# Binding a universal stress protein from Rhodocyclales

The binder covers a surface of this universal stress protein made up of an exposed strand edge, a neighboring helix and the loops around them.

Target sequence: MNMPLLQHSERDADGRLVGLVFASGTQSPAATENSWLLAVDGSDHAWRAAAAVIRLAEAAGTEVAVQLINIQPWLAREAAENGLAQRALADTEAVRELFAKAGRACCLHVVMGEAADCILNAIGRLQPQGVVLGRRGLNAAQSLLLGSVTDKVLQQSPVPVLVVP

Starting binder, a 64-residue miniprotein: MSKKKLVLINKDSGAEDLKVIIKNGEGFDDDDEDSYSEKAKKVIELAIKYAEKYDVKLEIVFIN

The predicted pose of the binder on its target:
């Protein structure tokens, strides 16, 4: 397994950990004009979406920077401090391995909050060329939640949205 | 939602659909919103290349 390097920890006004940025390879964590945002939640759908992004980049024949976003629920102060990184790295392990095997760098953004809002905020901040979503996430109940997330992103995204089955 | 423009490629493929969702009327072809229009054109072009290369059904959907 290829362990990413922690680049940045984000804290709120009270000093609470609210986000993390990891980098793998030489990709800058800053926004790039030719980048894609990919949401990753540890599901088979997210893995297939990542595989599609890699194939898309291969078909394009050009370097495409990929920004991963992993959204965790709001965690209490101690839970975030002790476990946010571990939760995010576990959720993203299979996808990060795909990128490593493909010889492609990626940047992982870990945030806490409501998934659709976090994705839309990341789009505004990172200015990707497009955002890639899996059609569904985890089990049926979480699929309803993730379906709600996909619908909200589709309605509000300021960039094109790719939905991978 | 207003009129949708749908472009279908490899309709007879047995593979699952790749969908590209373009928000029509929010800066598409607007001079002040060139960034979105340019992104949409690039994404559509790349999606077509992907669908042709991997024989994937592609659906491009314009929404309001």
């Amino acid at each position: 397994m290829n362990m990413p390097l922690l680049q940045h920890s984000e804290r709120d006004a009270d000093g609470r950990l609210v986000g993390l940025v990891f980098a793998s390879g030489t990709q800058s964590p800053a926004a790039t004009e030719n980048s894609w945002l990919l949401a990753v939640d540890g599901s088979d759908h997210a893995w297939r979406a990542a595989a599609a992004v890699i194939r898309l980049a291969e078909a394009a024949g050009t370097e495409v920077a990929v920004q991963l976003i992993n959204i965790q629920p709001w965690l209490a102060r101690e839970a975030a401090e002790n476990g946010l990184a571990q939760r995010a790295l576990a959720d993203t392990e299979a996808v990060r391995e795909l990128f490593a095997k493909a010889g492609r760098a990626c940047c992982l953004h870990v945030v806490m909050g409501e998934a659709a809002d976090c994705i839309l905020n990341a789009i505004g901040r990172l200015q990707p060329q497009g955002v890639v979503l899996g059609r569904r996430g985890l089990n049926a109940a979480q699929s309803l939640l993730l379906g709600s997330v996909t619908d909200k992103v589709l309605q509000q995204s300021p960039v094109p949205v790719l939905v991978v089955p | 939602m207003s009129k949708k423009k749908l472009v279908l490629i490899n309709k007879d493929s047995g593979a699952e659909d790749l969908k590209v969702i373009i928000k029509n009327g929010e800066g598409f072809d607007d001079d002040d919103e060139d960034s979105y229009s340019e992104k949409a054109k690039k994404v559509i072009e790349l999606a077509i290349k992907y669908a042709e290369k991997y024989d994937v059904k592609l659906e491009i959907v314009f929404i309001n």

The binder's second strand pairs with the target's strand at Val161 and Val163, while its helix runs from the target's Pro158 past Trp36 to Arg55. All structures and outcomes here are computed predictions, and none is measured. Each trial changes the running best and is compared with it.

## Trial 1: K42R

The binder's helical Lys42 only grazes the target's Gln129. What happens to predicted affinity when K42R is introduced?

It holds about steady, and Lys42 stays. Arginine hydrogen-bonds to the target's Asn34 and rests against Gln129, but these added contacts bring no clear gain.

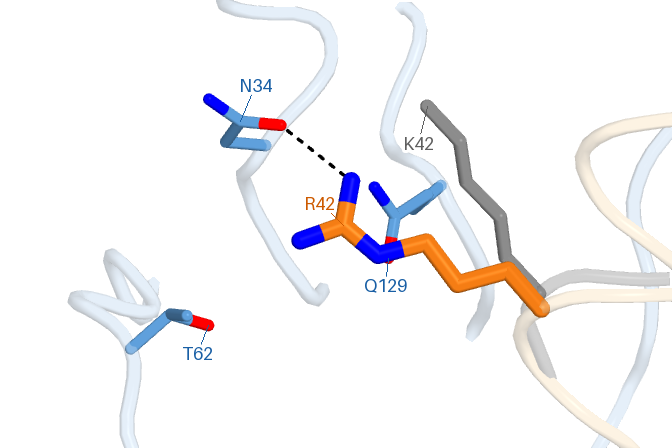
K42R near the target's Asn34, Thr62 and Gln129, with the old side chain gray, the new one orange and target residues blue. Throughout, dashed lines are the polar contacts of just the one model drawn; a bond that most other predictions lack is treated as absent in the text.

## Trial 2: Y50F

Tyr50, in the binder's helix, lies against the target's Arg55 and Leu56. Does Y50F raise, lower or preserve predicted binding?

It lowers it and is dropped. The variant cannot be placed reliably on the target. Only a hydroxyl is removed, so that group seems to matter, though the contacts do not show why.

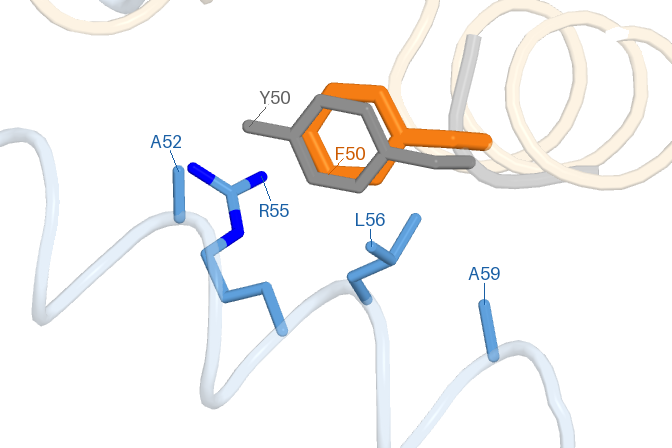
Y50F near the target's Arg55, Leu56 and Ala59.

## Trial 3: K19L

Lys19, in the binder's second strand, makes a backbone-to-backbone hydrogen bond with the target's Val163. Is K19L worth synthesizing for tighter binding?

Likely yes: predicted binding improves, and K19L enters the running best. Leucine keeps the backbone bond and adds side-chain contact with Val163, where an uncharged, greasy residue probably fits better. Elsewhere, the binder's Leu46 meets the target's Trp36, and its Asp34 comes near the target's like-charged Glu33.

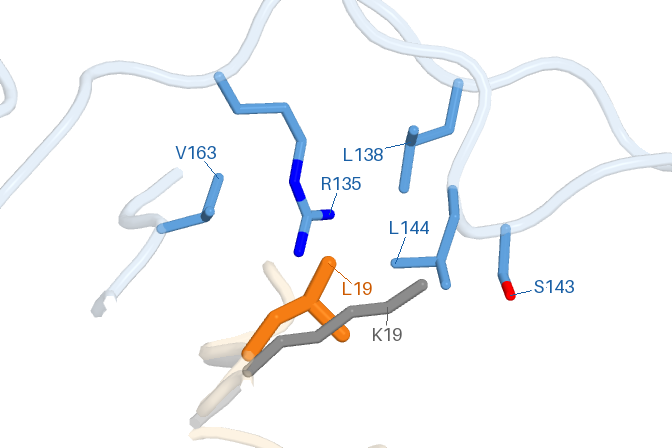
K19L near the target's Arg135, Leu144 and Val163.

## Trial 4: K53D

The binder's helical Lys53 leans on the target's Ala59. How does modelled affinity respond to K53D?

It falls, so Lys53 remains. No dependable bound arrangement emerges. Aspartate probably offers too little nonpolar surface to cover Ala59, and it puts negative charge near the target's Glu58.

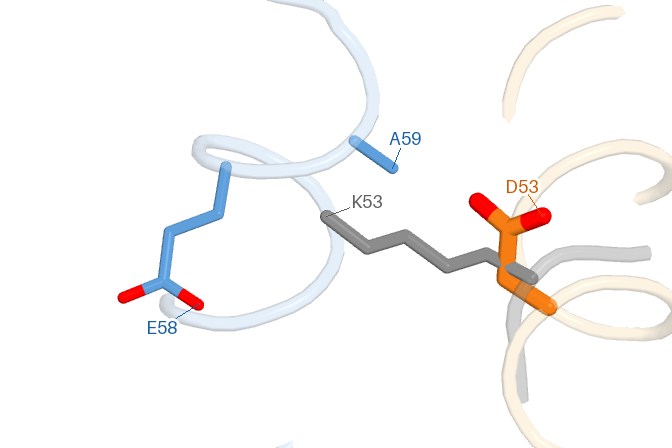
K53D beside the target's Glu58 and Ala59.

## Trial 5: V61P

Val61, in the binder's third strand, contacts the target's Leu144. Is V61P expected to raise, lower or preserve binding?

It lowers predicted binding sharply and is discarded. The complex becomes uncertain. Proline lacks a backbone NH for strand pairing, so it may disrupt the binder's own sheet.

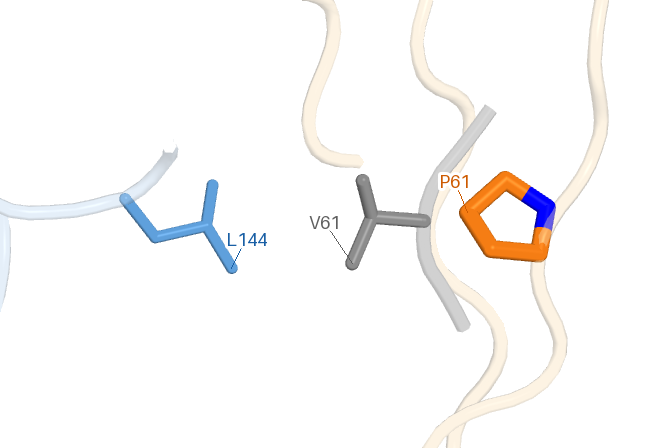
V61P near the target's Leu144, with the variant laid onto the earlier design's pose.

## Trial 6: K49W

Lys49, in the binder's helix, brushes the target's Ala59 and Ala60. Would K49W be worth making?

No, it is predicted to bind far worse, and Lys49 stays. The binder's position is left in doubt. A large, rigid ring may not fit where the two helices meet, whereas lysine can bend away.

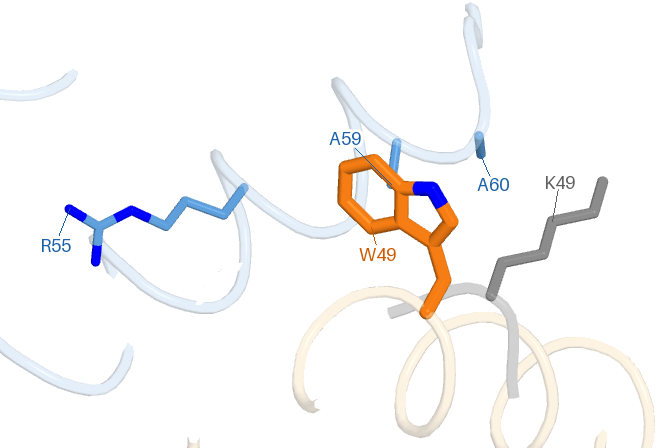
K49W near the target's Arg55, Ala59 and Ala60.

## Trial 7: Y54R

The binder's helical Tyr54 rests against the target's Arg55 and hydrogen-bonds to Glu58. What does Y54R do to computed affinity?

It falls steeply, and Tyr54 is retained. No clear binding mode is found. Arginine could in principle pair with Glu58, but losing the ring and placing positive charge beside Arg55 probably cost more.

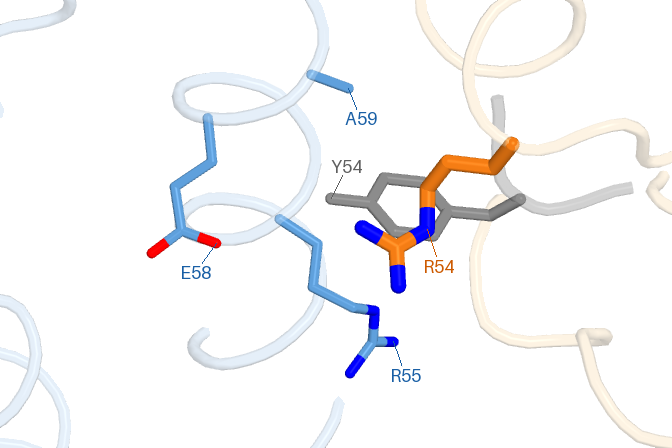
Y54R near the target's Arg55, Glu58 and Ala59.

## Trial 8: M1S, K23A, K42S and K49W

The binder's terminal Met1 skims the target's Gln155, and its strand residue Lys23 hydrogen-bonds to that residue's backbone. In the binder's helix, Lys42 grazes the target's Glu33 and Gln129, and Lys49 brushes Ala59 and Ala60. Do M1S, K23A, K42S and K49W together raise, lower or preserve predicted binding?

They lower it greatly, and none is kept. The variant has no trustworthy placement. K49W alone causes a large loss and could account for this one, leaving the other changes' effects unknown.

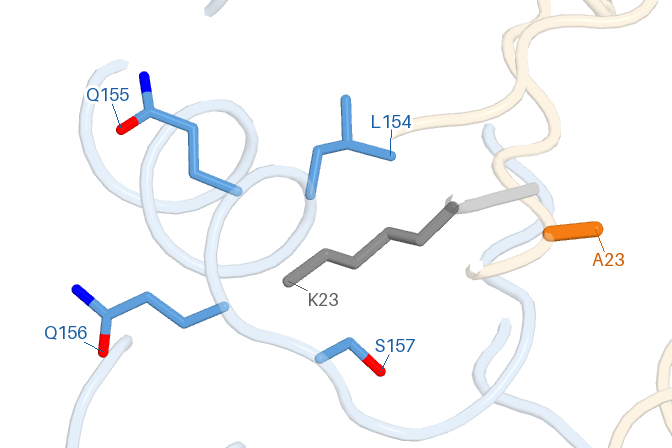
K23A near the target's Leu154, Gln155 and Ser157.

## Trial 9: L19M

The binder's Leu19 meets the target's Val163 through both backbone and side chain. Is L19M worth synthesizing for a tighter complex?

Probably not: predicted binding looks unchanged, and Leu19 stays. Methionine keeps the backbone bond without the side-chain contact. The binder's Glu16 also leaves the target's Pro165, and its Asp34 separates from the target's Glu33. Nonpolar character at position 19 may matter more than an exact fit to Val163.

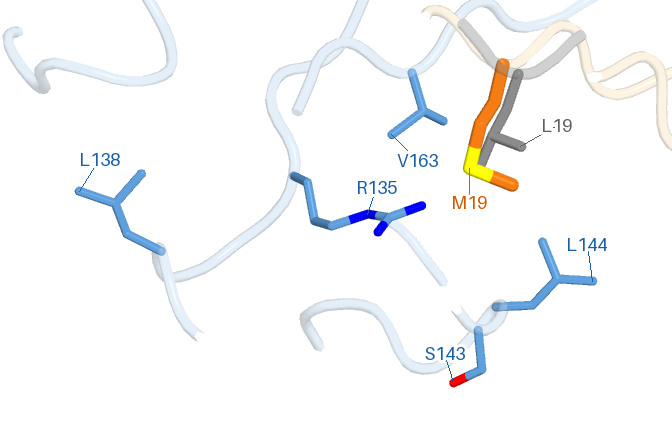
L19M near the target's Arg135, Leu144 and Val163.

## Trial 10: K3R

Lys3, in the binder's opening loop, makes only glancing contact with the target's Leu144. What happens to predicted affinity with K3R?

It stays about level, so the change is not adopted. Arginine finds no lasting partner, and the same Glu16 and Asp34 contacts lapse as in the previous trial. Keeping the charge at so peripheral a position probably alters little.

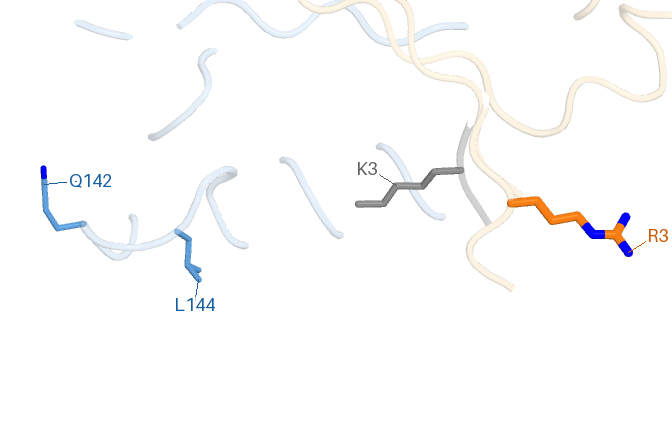
K3R near the target's Gln142 and Leu144.

## Trial 11: K23Y

The binder's Lys23 reaches from its strand to hydrogen-bond with the backbone of the target's Gln155. Does K23Y raise, lower or preserve modelled binding?

It lowers it, and lysine remains. How the variant would bind is unresolved. Gln155 lies near the end of a target helix, where backbone carbonyls probably favor a flexible, positive donor over a stiff ring.

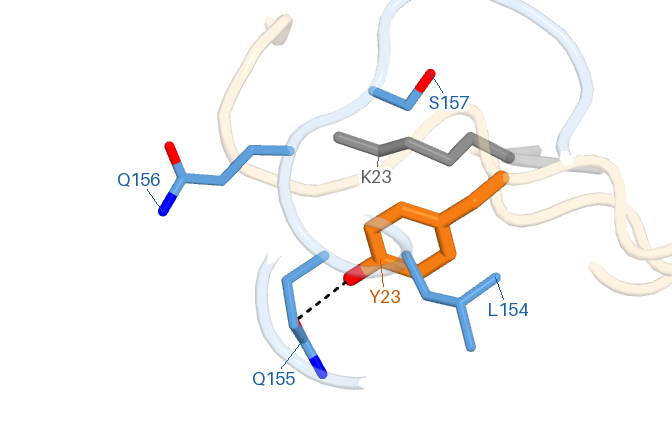
K23Y near the target's Leu154, Gln155 and Ser157.

## Trial 12: E16P

Glu16, in the loop before the binder's second strand, sits against the target's Pro165. Is E16P a variant worth making?

Likely yes: binding is predicted to tighten, and E16P joins the running best. Proline itself hardly reaches Pro165. However, the binder's Lys49 now hydrogen-bonds to the backbone of the target's Ala59, and its Asp34 is clear of the target's Glu33. Proline may help by stiffening the loop leading into the paired strand.

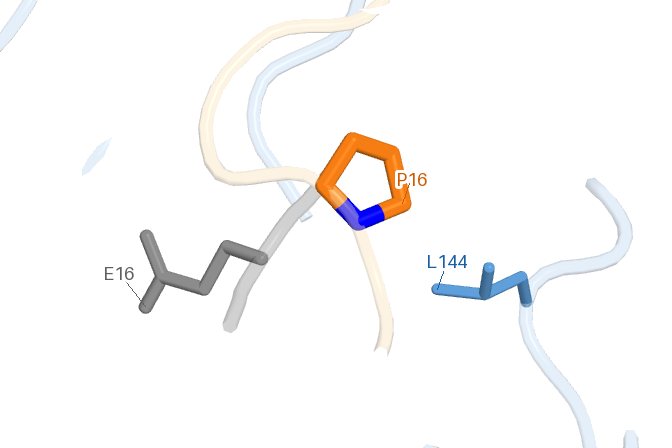
E16P near the target's Leu144, with the old binder laid onto the new pose.

## Trial 13: Y50P

The binder's Tyr50 still covers the target's Arg55 and Leu56. How does expected affinity change with Y50P?

It drops heavily, and Tyr50 stays. No convincing complex is predicted. Proline removes the ring as well as the hydroxyl and probably kinks the binder's helix, which would explain a larger loss than with phenylalanine.

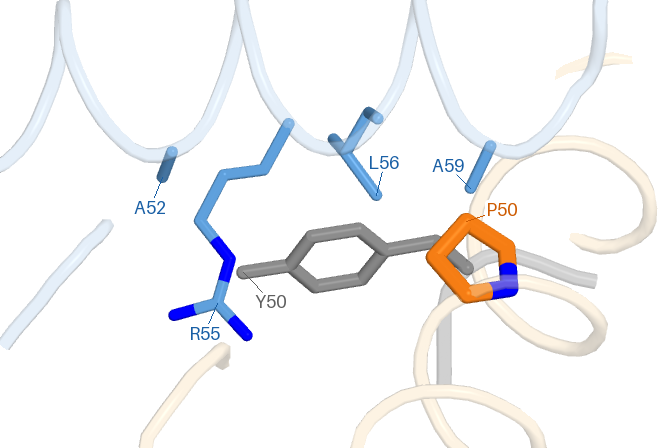
Y50P near the target's Arg55, Leu56 and Ala59.

## Trial 14: L46E

Leu46, in the binder's helix, nestles among the target's Trp36, Leu56, Ala59 and Ala60. Does L46E raise, lower or preserve predicted binding?

It raises it, and L46E is carried forward. Glutamate retains only Ala60 of those contacts but hydrogen-bonds to the target's Gln129. The binder's Lys42 and Val43 also settle against Gln129, and Lys42 bonds to the target's Asn34. Meanwhile Val43 loses the target's Leu162, and Lys49 loses its bond to Ala59. The polar network around Gln129 apparently outweighs these losses.

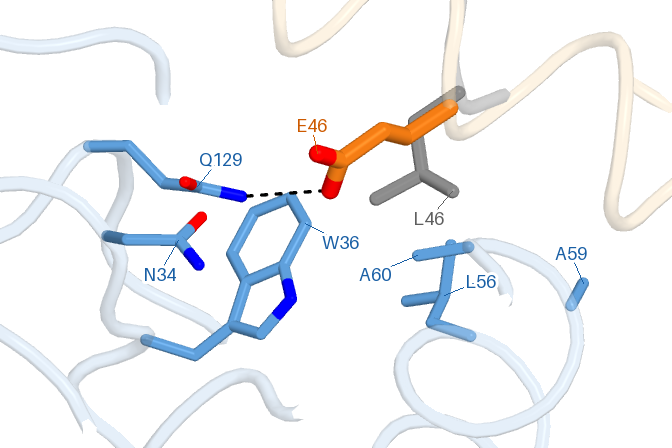
L46E among the target's Trp36, Leu56, Ala60 and Gln129.

## Trial 15: K53I

The binder's Lys53 continues to lean on the target's Ala59. Does K53I merit synthesis for tighter binding?

Probably not: computed binding is much the same, and Lys53 stays. Isoleucine covers Ala59 too. Taken with the aspartate result, this suggests the position needs some hydrocarbon surface, with positive charge optional.

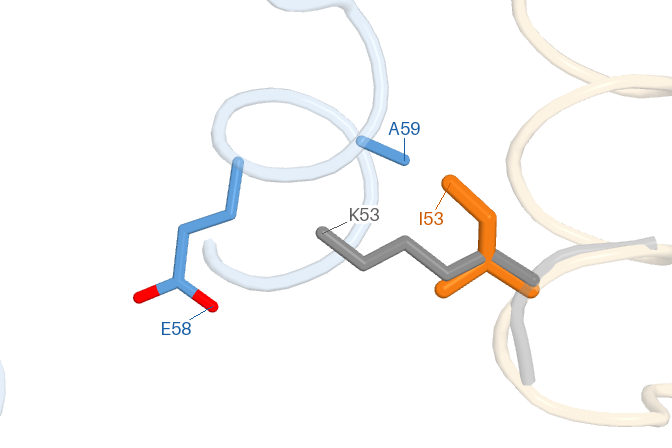
K53I beside the target's Glu58 and Ala59.

## Trial 16: L19K, K23Y, E46M and Y50L

In the binder's strand, Leu19 pairs with the target's Val163, and Lys23 touches and bonds to Gln155. In its helix, Glu46 meets the target's Ala60 and Gln129, and Tyr50 covers Arg55 and Leu56. What happens to predicted affinity when L19K, K23Y, E46M and Y50L are combined?

It falls a long way, and all four are discarded. The bound arrangement is unreliable. The set undoes one gain, repeats an unfavorable change and replaces two apparently useful side chains, so no single change can take the blame.

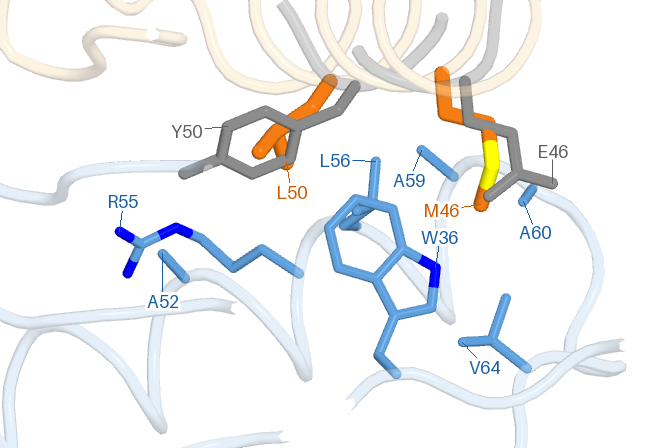
E46M and Y50L near the target's Trp36, Arg55, Leu56 and Ala60.

## Trial 17: L6I, A15E, G25K and K42R

The binder's Leu6, in its first strand, and Ala15 and Gly25, in loops, have no persistent target contacts. Its Lys42 bonds to the target's Asn34 and lies against Gln129. Do L6I, A15E, G25K and K42R together raise, lower or preserve predicted binding?

They raise it, and all four are kept. Glu15 forms a salt bridge with the target's Arg135, while Ile6 and Lys25 find no regular partner. Arg42 keeps lysine's contacts and also presses against Asn34, and the binder's Lys39 gains a hydrogen bond to the target's Gln127. The salt bridge is a plausible contributor, but no variant isolates it, and K42R alone makes little difference in the starting design.

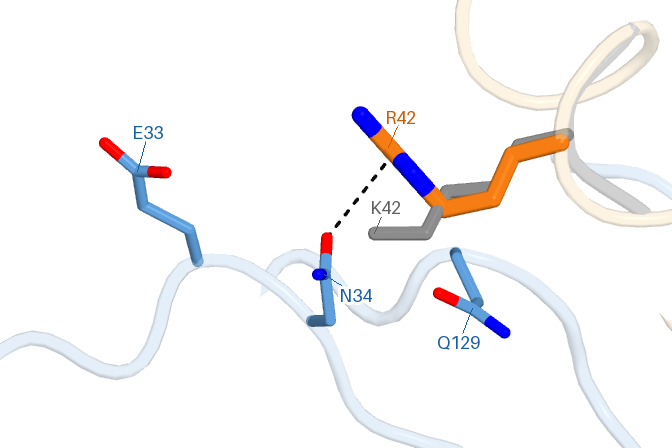
K42R near the target's Glu33, Asn34 and Gln129.

## The resulting design

The overall best carries L6I, A15E, E16P, K19L, G25K, K42R and L46E. It is predicted to bind far better than the start, with a confidently modelled interface.

Final sequence: MSKKKIVLINKDSGEPDLLVIIKNKEGFDDDDEDSYSEKAKRVIEEAIKYAEKYDVKLEIVFIN

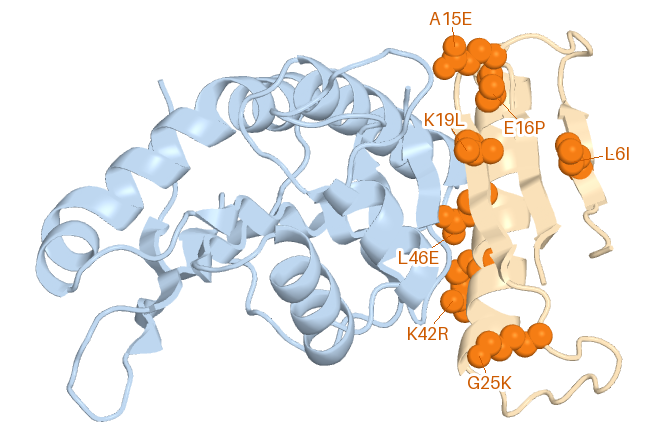
The whole final complex, with the target pale blue, the binder pale orange and side chains that differ from the start as orange spheres.

## What this target wants from a binder

The predictions favor a strand whose positions 19 and 21 pair with the target's Val163 and Val161. Binder positions 18 to 22 are nonpolar, covering the target's Leu154, Pro160, Leu162 and Val163, with leucine or methionine suiting position 19. Lysine at 23 reaches the target's backbone at Gln155 and Ser157. In the preceding loop, proline is favored at 16, and glutamate at 15 may help by pairing with the target's Arg135.

On the binder's helix, Tyr36 and Val43 cover the hydrophobic patch around the target's Pro160, though neither is varied here. The target's Asn34, Gln127 and Gln129 appear to suit long polar partners: lysine at 39, lysine or arginine at 42 and glutamate at 46. Against the target's helix, the predictions favor tyrosines at 50 and 54, and lysine or isoleucine at 53.

They disfavor proline within the binder's helix or third strand, tryptophan at 49, tyrosine at 23, aspartate at 53, arginine at 54 and even the loss of Tyr50's hydroxyl.